Review of a nanobody designed against an Ignavibacteria T9SS sorting domain

The target was a T9SS type A sorting domain-containing protein from an Ignavibacteria bacterium, and the sequence used may represent just one domain of it.

Target sequence: MSVDEHSIAASPLPTLRLLPNPATGSVRVETGGAEIATVNVVDILGKVLDVPRSGATLDTSMLPAGMYVVMARVNNAVMSAMLMICNP

The binder was a 121-residue nanobody, numbered here sequentially along its chain rather than by an antibody convention.

Starting design: QVQLVESGGGLVQAGDSLRLSCAASGLTSSILFMGWFRQAPGREREFVASIFWSTGTTYGTDSVKGRFAISRDNAKNTMYLQMNSLKPEDTAVYYCAAFDMIDDFGLRVYWGQGTQVTVSS

In silico complex, binder last:
Amino acid sequence: MSVDEHSIAASPLPTLRLLPNPATGSVRVETGGAEIATVNVVDILGKVLDVPRSGATLDTSMLPAGMYVVMARVNNAVMSAMLMICNP
Amino acid sequence: QVQLVESGGGLVQAGDSLRLSCAASGLTSSILFMGWFRQAPGREREFVASIFWSTGTTYGTDSVKGRFAISRDNAKNTMYLQMNSLKPEDTAVYYCAAFDMIDDFGLRVYWGQGTQVTVSS
Repeated sequence: MSVDEHSIAASPLPTLRLLPNPATGSVRVETGGAEIATVNVVDILGKVLDVPRSGATLDTSMLPAGMYVVMARVNNAVMSAMLMICNP
Repeated sequence: QVQLVESGGGLVQAGDSLRLSCAASGLTSSILFMGWFRQAPGREREFVASIFWSTGTTYGTDSVKGRFAISRDNAKNTMYLQMNSLKPEDTAVYYCAAFDMIDDFGLRVYWGQGTQVTVSS
């Protein structure tokens, strides 16, 4: 993907920002205010999980401790990040 | 097709070091990151460390932080896990994995065959 990094703060291989990460009960998907169209949370087997979302916040309280991949469509672009879930 | 081959495992004593290698073939520009996972008998496979393939940024779980270091050699398409100060609880089969974005919004995970690491006290 070709991007004008001098005129727009866009990332051609964008990493989604997740706060907190690691998370224990919820995580916020940081987009700088951009609308999130869809979010997939995917486990290490490639299975899309049903994770409740309210706006930019994911309810991760039911996820076992471990590593997950969060993929989100933001402004017609797909962004991703690794999400670590820790039990308290 | 992505193929991953681990090597470097073995039997060592507590306090020893080992370096694992994961030779990758068939990687494409859609690869997001690669990582190391481990599985001890009777336990679920757990994340150890990862490296984002485009940036080289690394991340490691707290239990191995400061002892294990992940790295890569892009020219050889090889990922490494340097394991220092090994403990008996590090005993497991270690797997490398590649996380590949498919289509517009899908994810495929490729796994190696695993390499056994056994740490005796």

The site was a largely hydrophobic surface. The target's strands contributed Val42, Met67, Val69, Met71, Ala72, Val78, Met82 and Met84, along with the polar Thr38, Asn40, Arg73 and Ser80. Its loops added Pro12, Leu13, Pro22 and the stretch from Asp43 to Gly46.

All structures and binding outcomes described here were computed, and none came from an experiment. Each variant carried one mutation and was compared with the incumbent, the best design up to that point, which was initially the starting design.

Variant 1. Leu107Asp, in CDR3, was predicted to be strongly deleterious. The leucine had rested on the target's Val42, Val69 and Met71, whereas the variant could not be placed confidently. Burying a carboxylate among these nonpolar side chains would probably cost it its hydration and offer nothing in return.

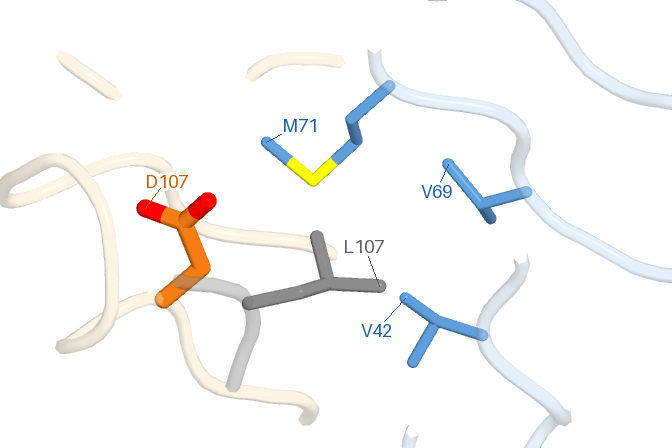
Leu107Asp laid onto the incumbent's pose, with the old side chain in gray, the new one in orange, and target Val42, Val69 and Met71 in blue. These views use one predicted model apiece and draw its polar contacts as dashes; some don't hold up in repeat predictions, and the text doesn't count them.

Variant 2. The prediction for Leu32Phe, in CDR1, was strongly deleterious. Leu32 had only grazed the target's Ser80, and no reliable pose emerged with phenylalanine. So slight a contact did not explain the result, though a rigid ring may have fitted poorly in the loop.

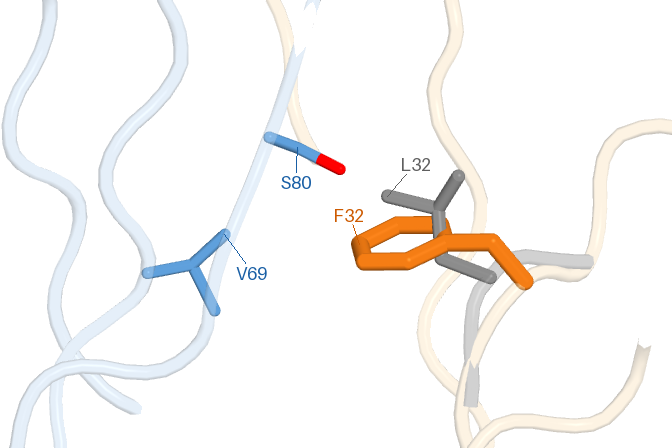
Leu32Phe laid onto the incumbent's pose, near target Val69 and Ser80.

Variant 3. Ser50Val, in CDR2, came out as highly deleterious to predicted binding. The serine had made marginal contact with the target's Met82, and the variant's placement was uncertain. Although valine would seem a natural partner for methionine, this position may have needed a small or polar side chain.

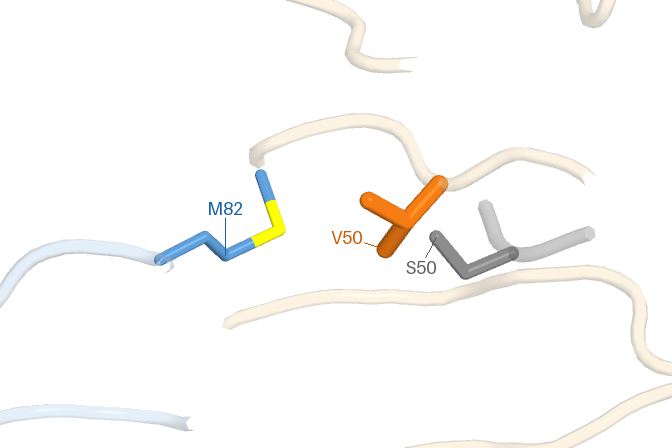
Ser50Val beside target Met82.

Variant 4. Leu107Arg was predicted to be severely deleterious. The leucine's packing against target Val42, Val69 and Met71 gave way to a complex with no dependable arrangement. Since both charges had now failed here, the likely problem was placing any charge on this nonpolar patch.

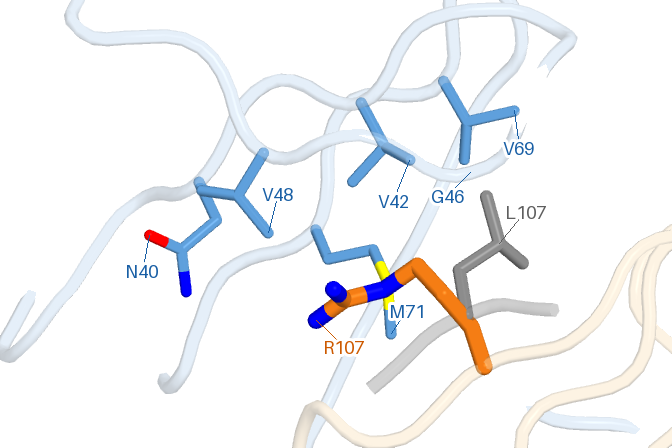
Leu107Arg with target Asn40, Val42, Gly46, Val48, Val69 and Met71.

Variant 5. A deleterious effect was predicted for Phe99Trp, in CDR3. The phenylalanine had lain across the target's Ile44, Met67 and Val69, while the tryptophan variant had no trustworthy pose. Aromatic character alone was apparently insufficient, perhaps because the larger indole did not fit the same space.

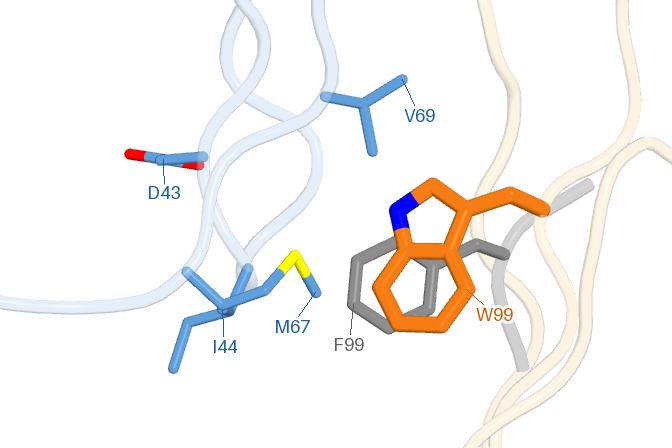
Phe99Trp among target Asp43, Ile44, Met67 and Val69.

Variant 6. Leu32His was predicted to be strongly deleterious. In place of the leucine's light touch on target Ser80, there was no well-defined complex. A polar ring had fared as badly as a nonpolar one, hinting that shape mattered here, although the contacts could not establish why.

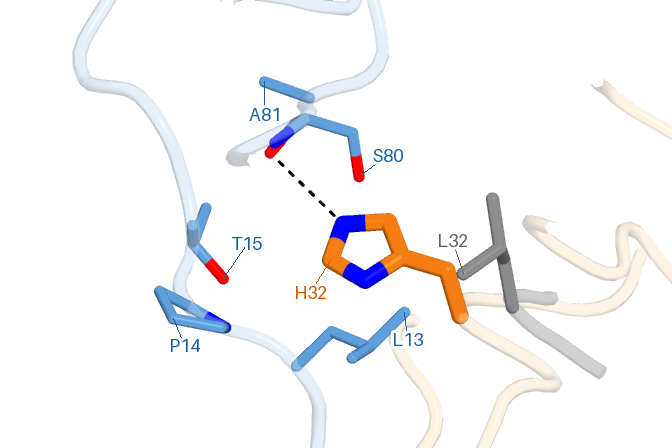
Leu32His near target Leu13, Pro14, Thr15, Ser80 and Ala81.

Variant 7. Asp104Trp, in CDR3, was deleterious in the prediction. The aspartate had formed a salt bridge with the target's Arg73, whereas the tryptophan leaned on target Val78 and the binder shifted. Binder Leu32 and Met101 gained contact with target Leu13, and binder Ser54 with target Pro12. However, binder Phe99 lost target Val69, and binder Phe105 lost target Val39 and Val78. The new packing seemingly could not repay the loss of the charge pair and the established aromatic contacts.

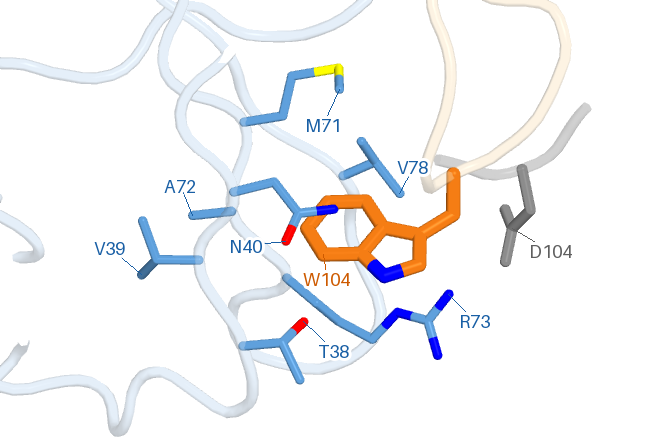
Asp104Trp with target Thr38, Val39, Asn40, Met71, Ala72, Arg73 and Val78.

Variant 8. For Ser50Leu, the predicted effect was heavily deleterious. The serine had scarcely reached target Met82, and the leucine variant could not be docked with confidence. Together with the valine result, this suggested that a faint contact did not mean there was room for hydrophobic bulk.

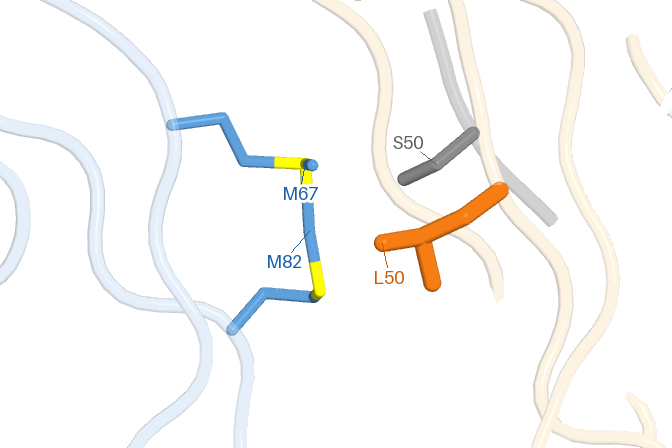
Ser50Leu beside target Met67 and Met82.

Variant 9. Phe99Arg was predicted to be strongly deleterious. The ring that had covered target Ile44, Met67 and Val69 was gone, and no convincing pose remained. Arginine fared worse than tryptophan had, plausibly because it brought a charge to a nonpolar surface as well as a different shape.

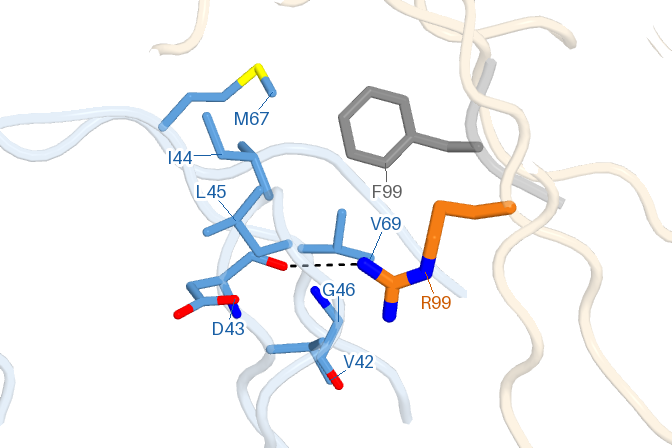
Phe99Arg with target Val42, Asp43, Ile44, Leu45, Gly46, Met67 and Val69.

Variant 10. Gly106Leu, in CDR3, also had a strongly deleterious predicted effect. The glycine had just brushed the target's Met71, and the variant's binding mode was unresolved. Glycine permits backbone angles that leucine disfavors, so it may have supported the loop shape that presented its neighbors, binder Phe105 and Leu107, to the target.

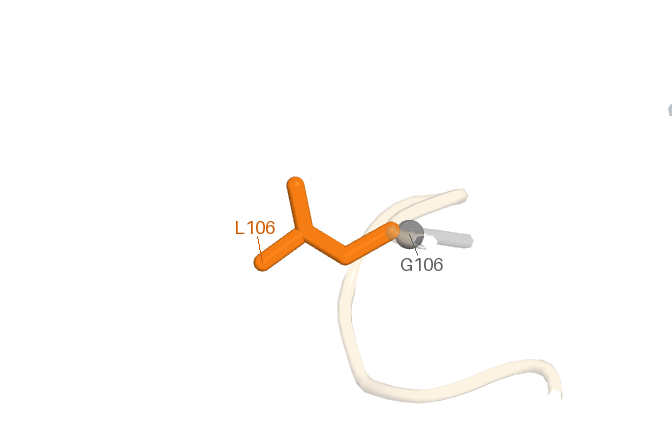
Gly106Leu, with no target residue close enough to be drawn.

Variant 11. Leu107Tyr was predicted to be highly deleterious. The leucine had fitted against target Val42, Val69 and Met71, but tyrosine yielded no credible pose. Removing charge from the picture was thus not enough, and the patch appeared to need a compact aliphatic group rather than a long ring with a polar tip.

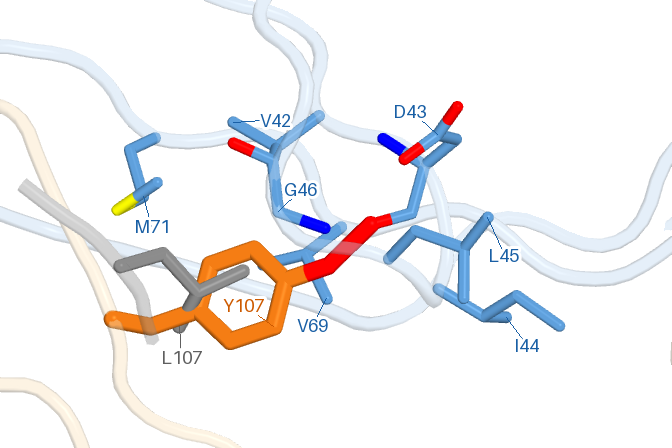
Leu107Tyr with target Val42, Asp43, Ile44, Leu45, Gly46, Val69 and Met71.

Variant 12. Phe105Leu, in CDR3, was predicted to be beneficial and became the incumbent. The phenylalanine had touched target Thr38, Val39, Asn40, Met71, Ala72, Arg73 and Val78. Leucine gave up Val39 and Arg73, kept the rest, and formed a backbone hydrogen bond to Asn40. The pose shifted, and binder Val109 came to rest on target Ile44. The smaller side chain may have let the loop settle more favorably while still covering the hydrophobic surface.

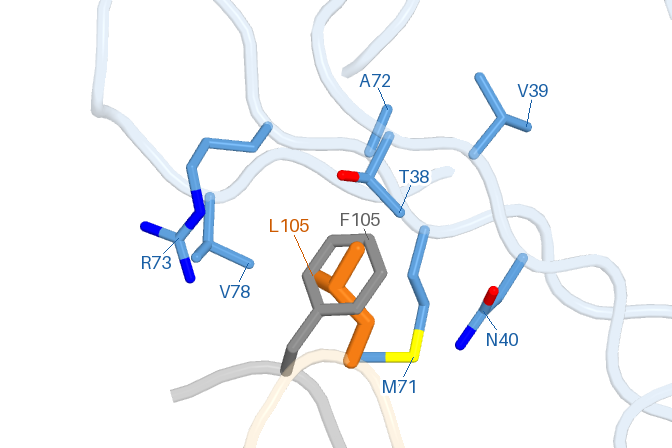
Phe105Leu with target Thr38, Val39, Asn40, Met71, Ala72, Arg73 and Val78.

Variant 13. Phe33Trp, made in CDR1 of the new incumbent, was predicted to be deleterious. Phe33 had packed against the target's Val69. Tryptophan instead hydrogen-bonded to target Ser80 and lay against Ala81 and Met82, while the binder moved and its Phe99 also reached target Met82. These additions apparently did not compensate for leaving Val69 and disturbing the pose.

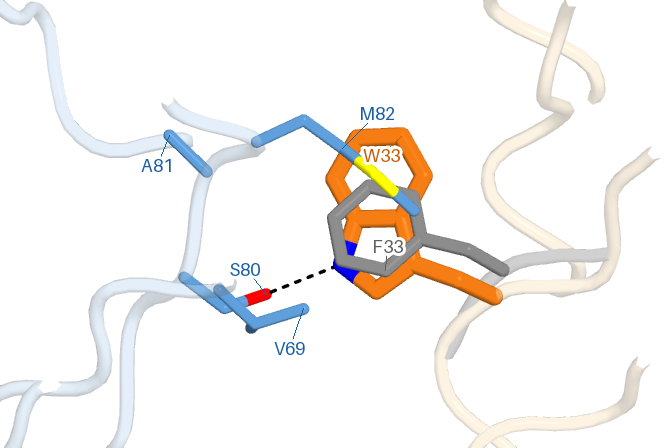
Phe33Trp with target Val69, Ser80, Ala81 and Met82.

Variant 14. The prediction for Leu107Ile was beneficial, and it joined Leu105 in the incumbent. Isoleucine met the same target residues as leucine had, Val42, Val69 and Met71, and binder Ser54 gained a contact with target Pro12. The unchanged local contacts did not account for the gain. Isoleucine retained the size and nonpolar character that the other substitutions here had abandoned, and its branching near the backbone may have refined the fit or steadied the loop.

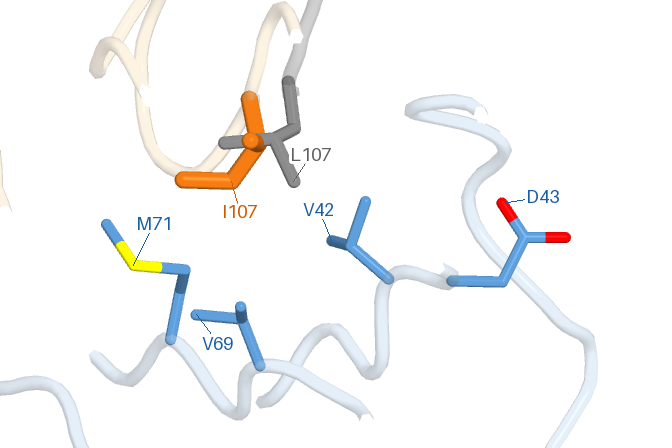
Leu107Ile with target Val42, Asp43, Val69 and Met71.

Variant 15. Leu105Lys was predicted to be strongly deleterious. The leucine had packed against target Thr38, Asn40, Met71, Ala72 and Val78 and made the backbone hydrogen bond to Asn40. Lysine lost that bond and only skimmed target Asn40, Val42, Val48 and Met71. The pose changed, and binder Leu32 lost the contact it had by then made with target Met71. A positive charge was probably ill suited to a mostly nonpolar spot beside target Arg73.

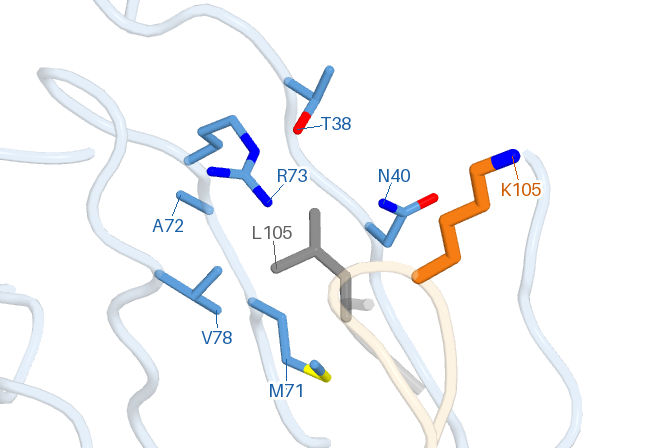
Leu105Lys with target Thr38, Asn40, Met71, Ala72, Arg73 and Val78.

Variant 16. Leu105Phe, a return to the starting residue, was predicted to be strongly deleterious. The leucine's packing and hydrogen bond were replaced by a glancing contact with target Val48, and binder Leu32 again lost target Met71. Phenylalanine had made broad contacts here in the starting design, which differed from this variant only in having Leu107. The two positions therefore seemed coupled, with the ring harder to accommodate alongside Ile107.

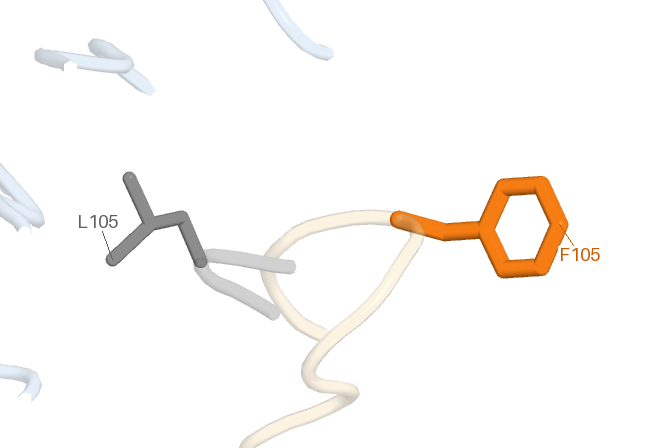
Leu105Phe, with the incumbent laid onto the variant's pose and no target residue close enough to be drawn.

The best design overall was variant 14, which carried Phe105Leu and Leu107Ile. Its predicted binding was far better than that of the starting design, and its interface was modelled with moderate confidence.

Final design: QVQLVESGGGLVQAGDSLRLSCAASGLTSSILFMGWFRQAPGREREFVASIFWSTGTTYGTDSVKGRFAISRDNAKNTMYLQMNSLKPEDTAVYYCAAFDMIDDLGIRVYWGQGTQVTVSS

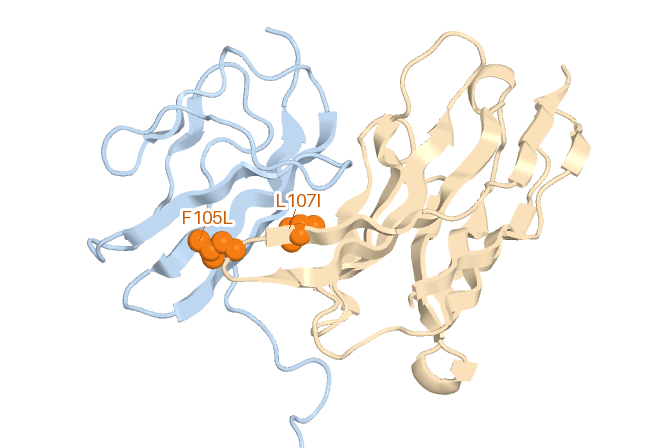
The whole final complex, with the target in pale blue, the binder in pale orange, and the side chains that differ from the start as orange spheres.

On this target, the predictions favored close-fitting nonpolar side chains, especially in CDR3. Binder position 105 did best with leucine, which covered target Met71, Ala72 and Val78 while its backbone bonded to Asn40. Position 107 did best with isoleucine against target Val42, Val69 and Met71. Phenylalanine was preferred at binder positions 33 and 99, over target Met67 and Val69, with Phe99 also reaching Ile44. Binder Asp104 supplied the salt bridge to target Arg73 and was better kept than traded for tryptophan.

Other binder residues carried part of the modelled interface but were never varied. Phe37, Val109 and Trp111 met target Ile44, Phe47 and Tyr59 covered target Met82 and Met84, and Met101 lay on target Leu13 and Met71.

The predictions argued against charge at binder positions 99, 105 and 107, aromatic rings at 105 and 107, and tryptophan at 33 and 99. They also favored leaving Leu32, Ser50 and Gly106 alone, since every larger replacement tried was strongly deleterious despite how little those residues had initially touched the target.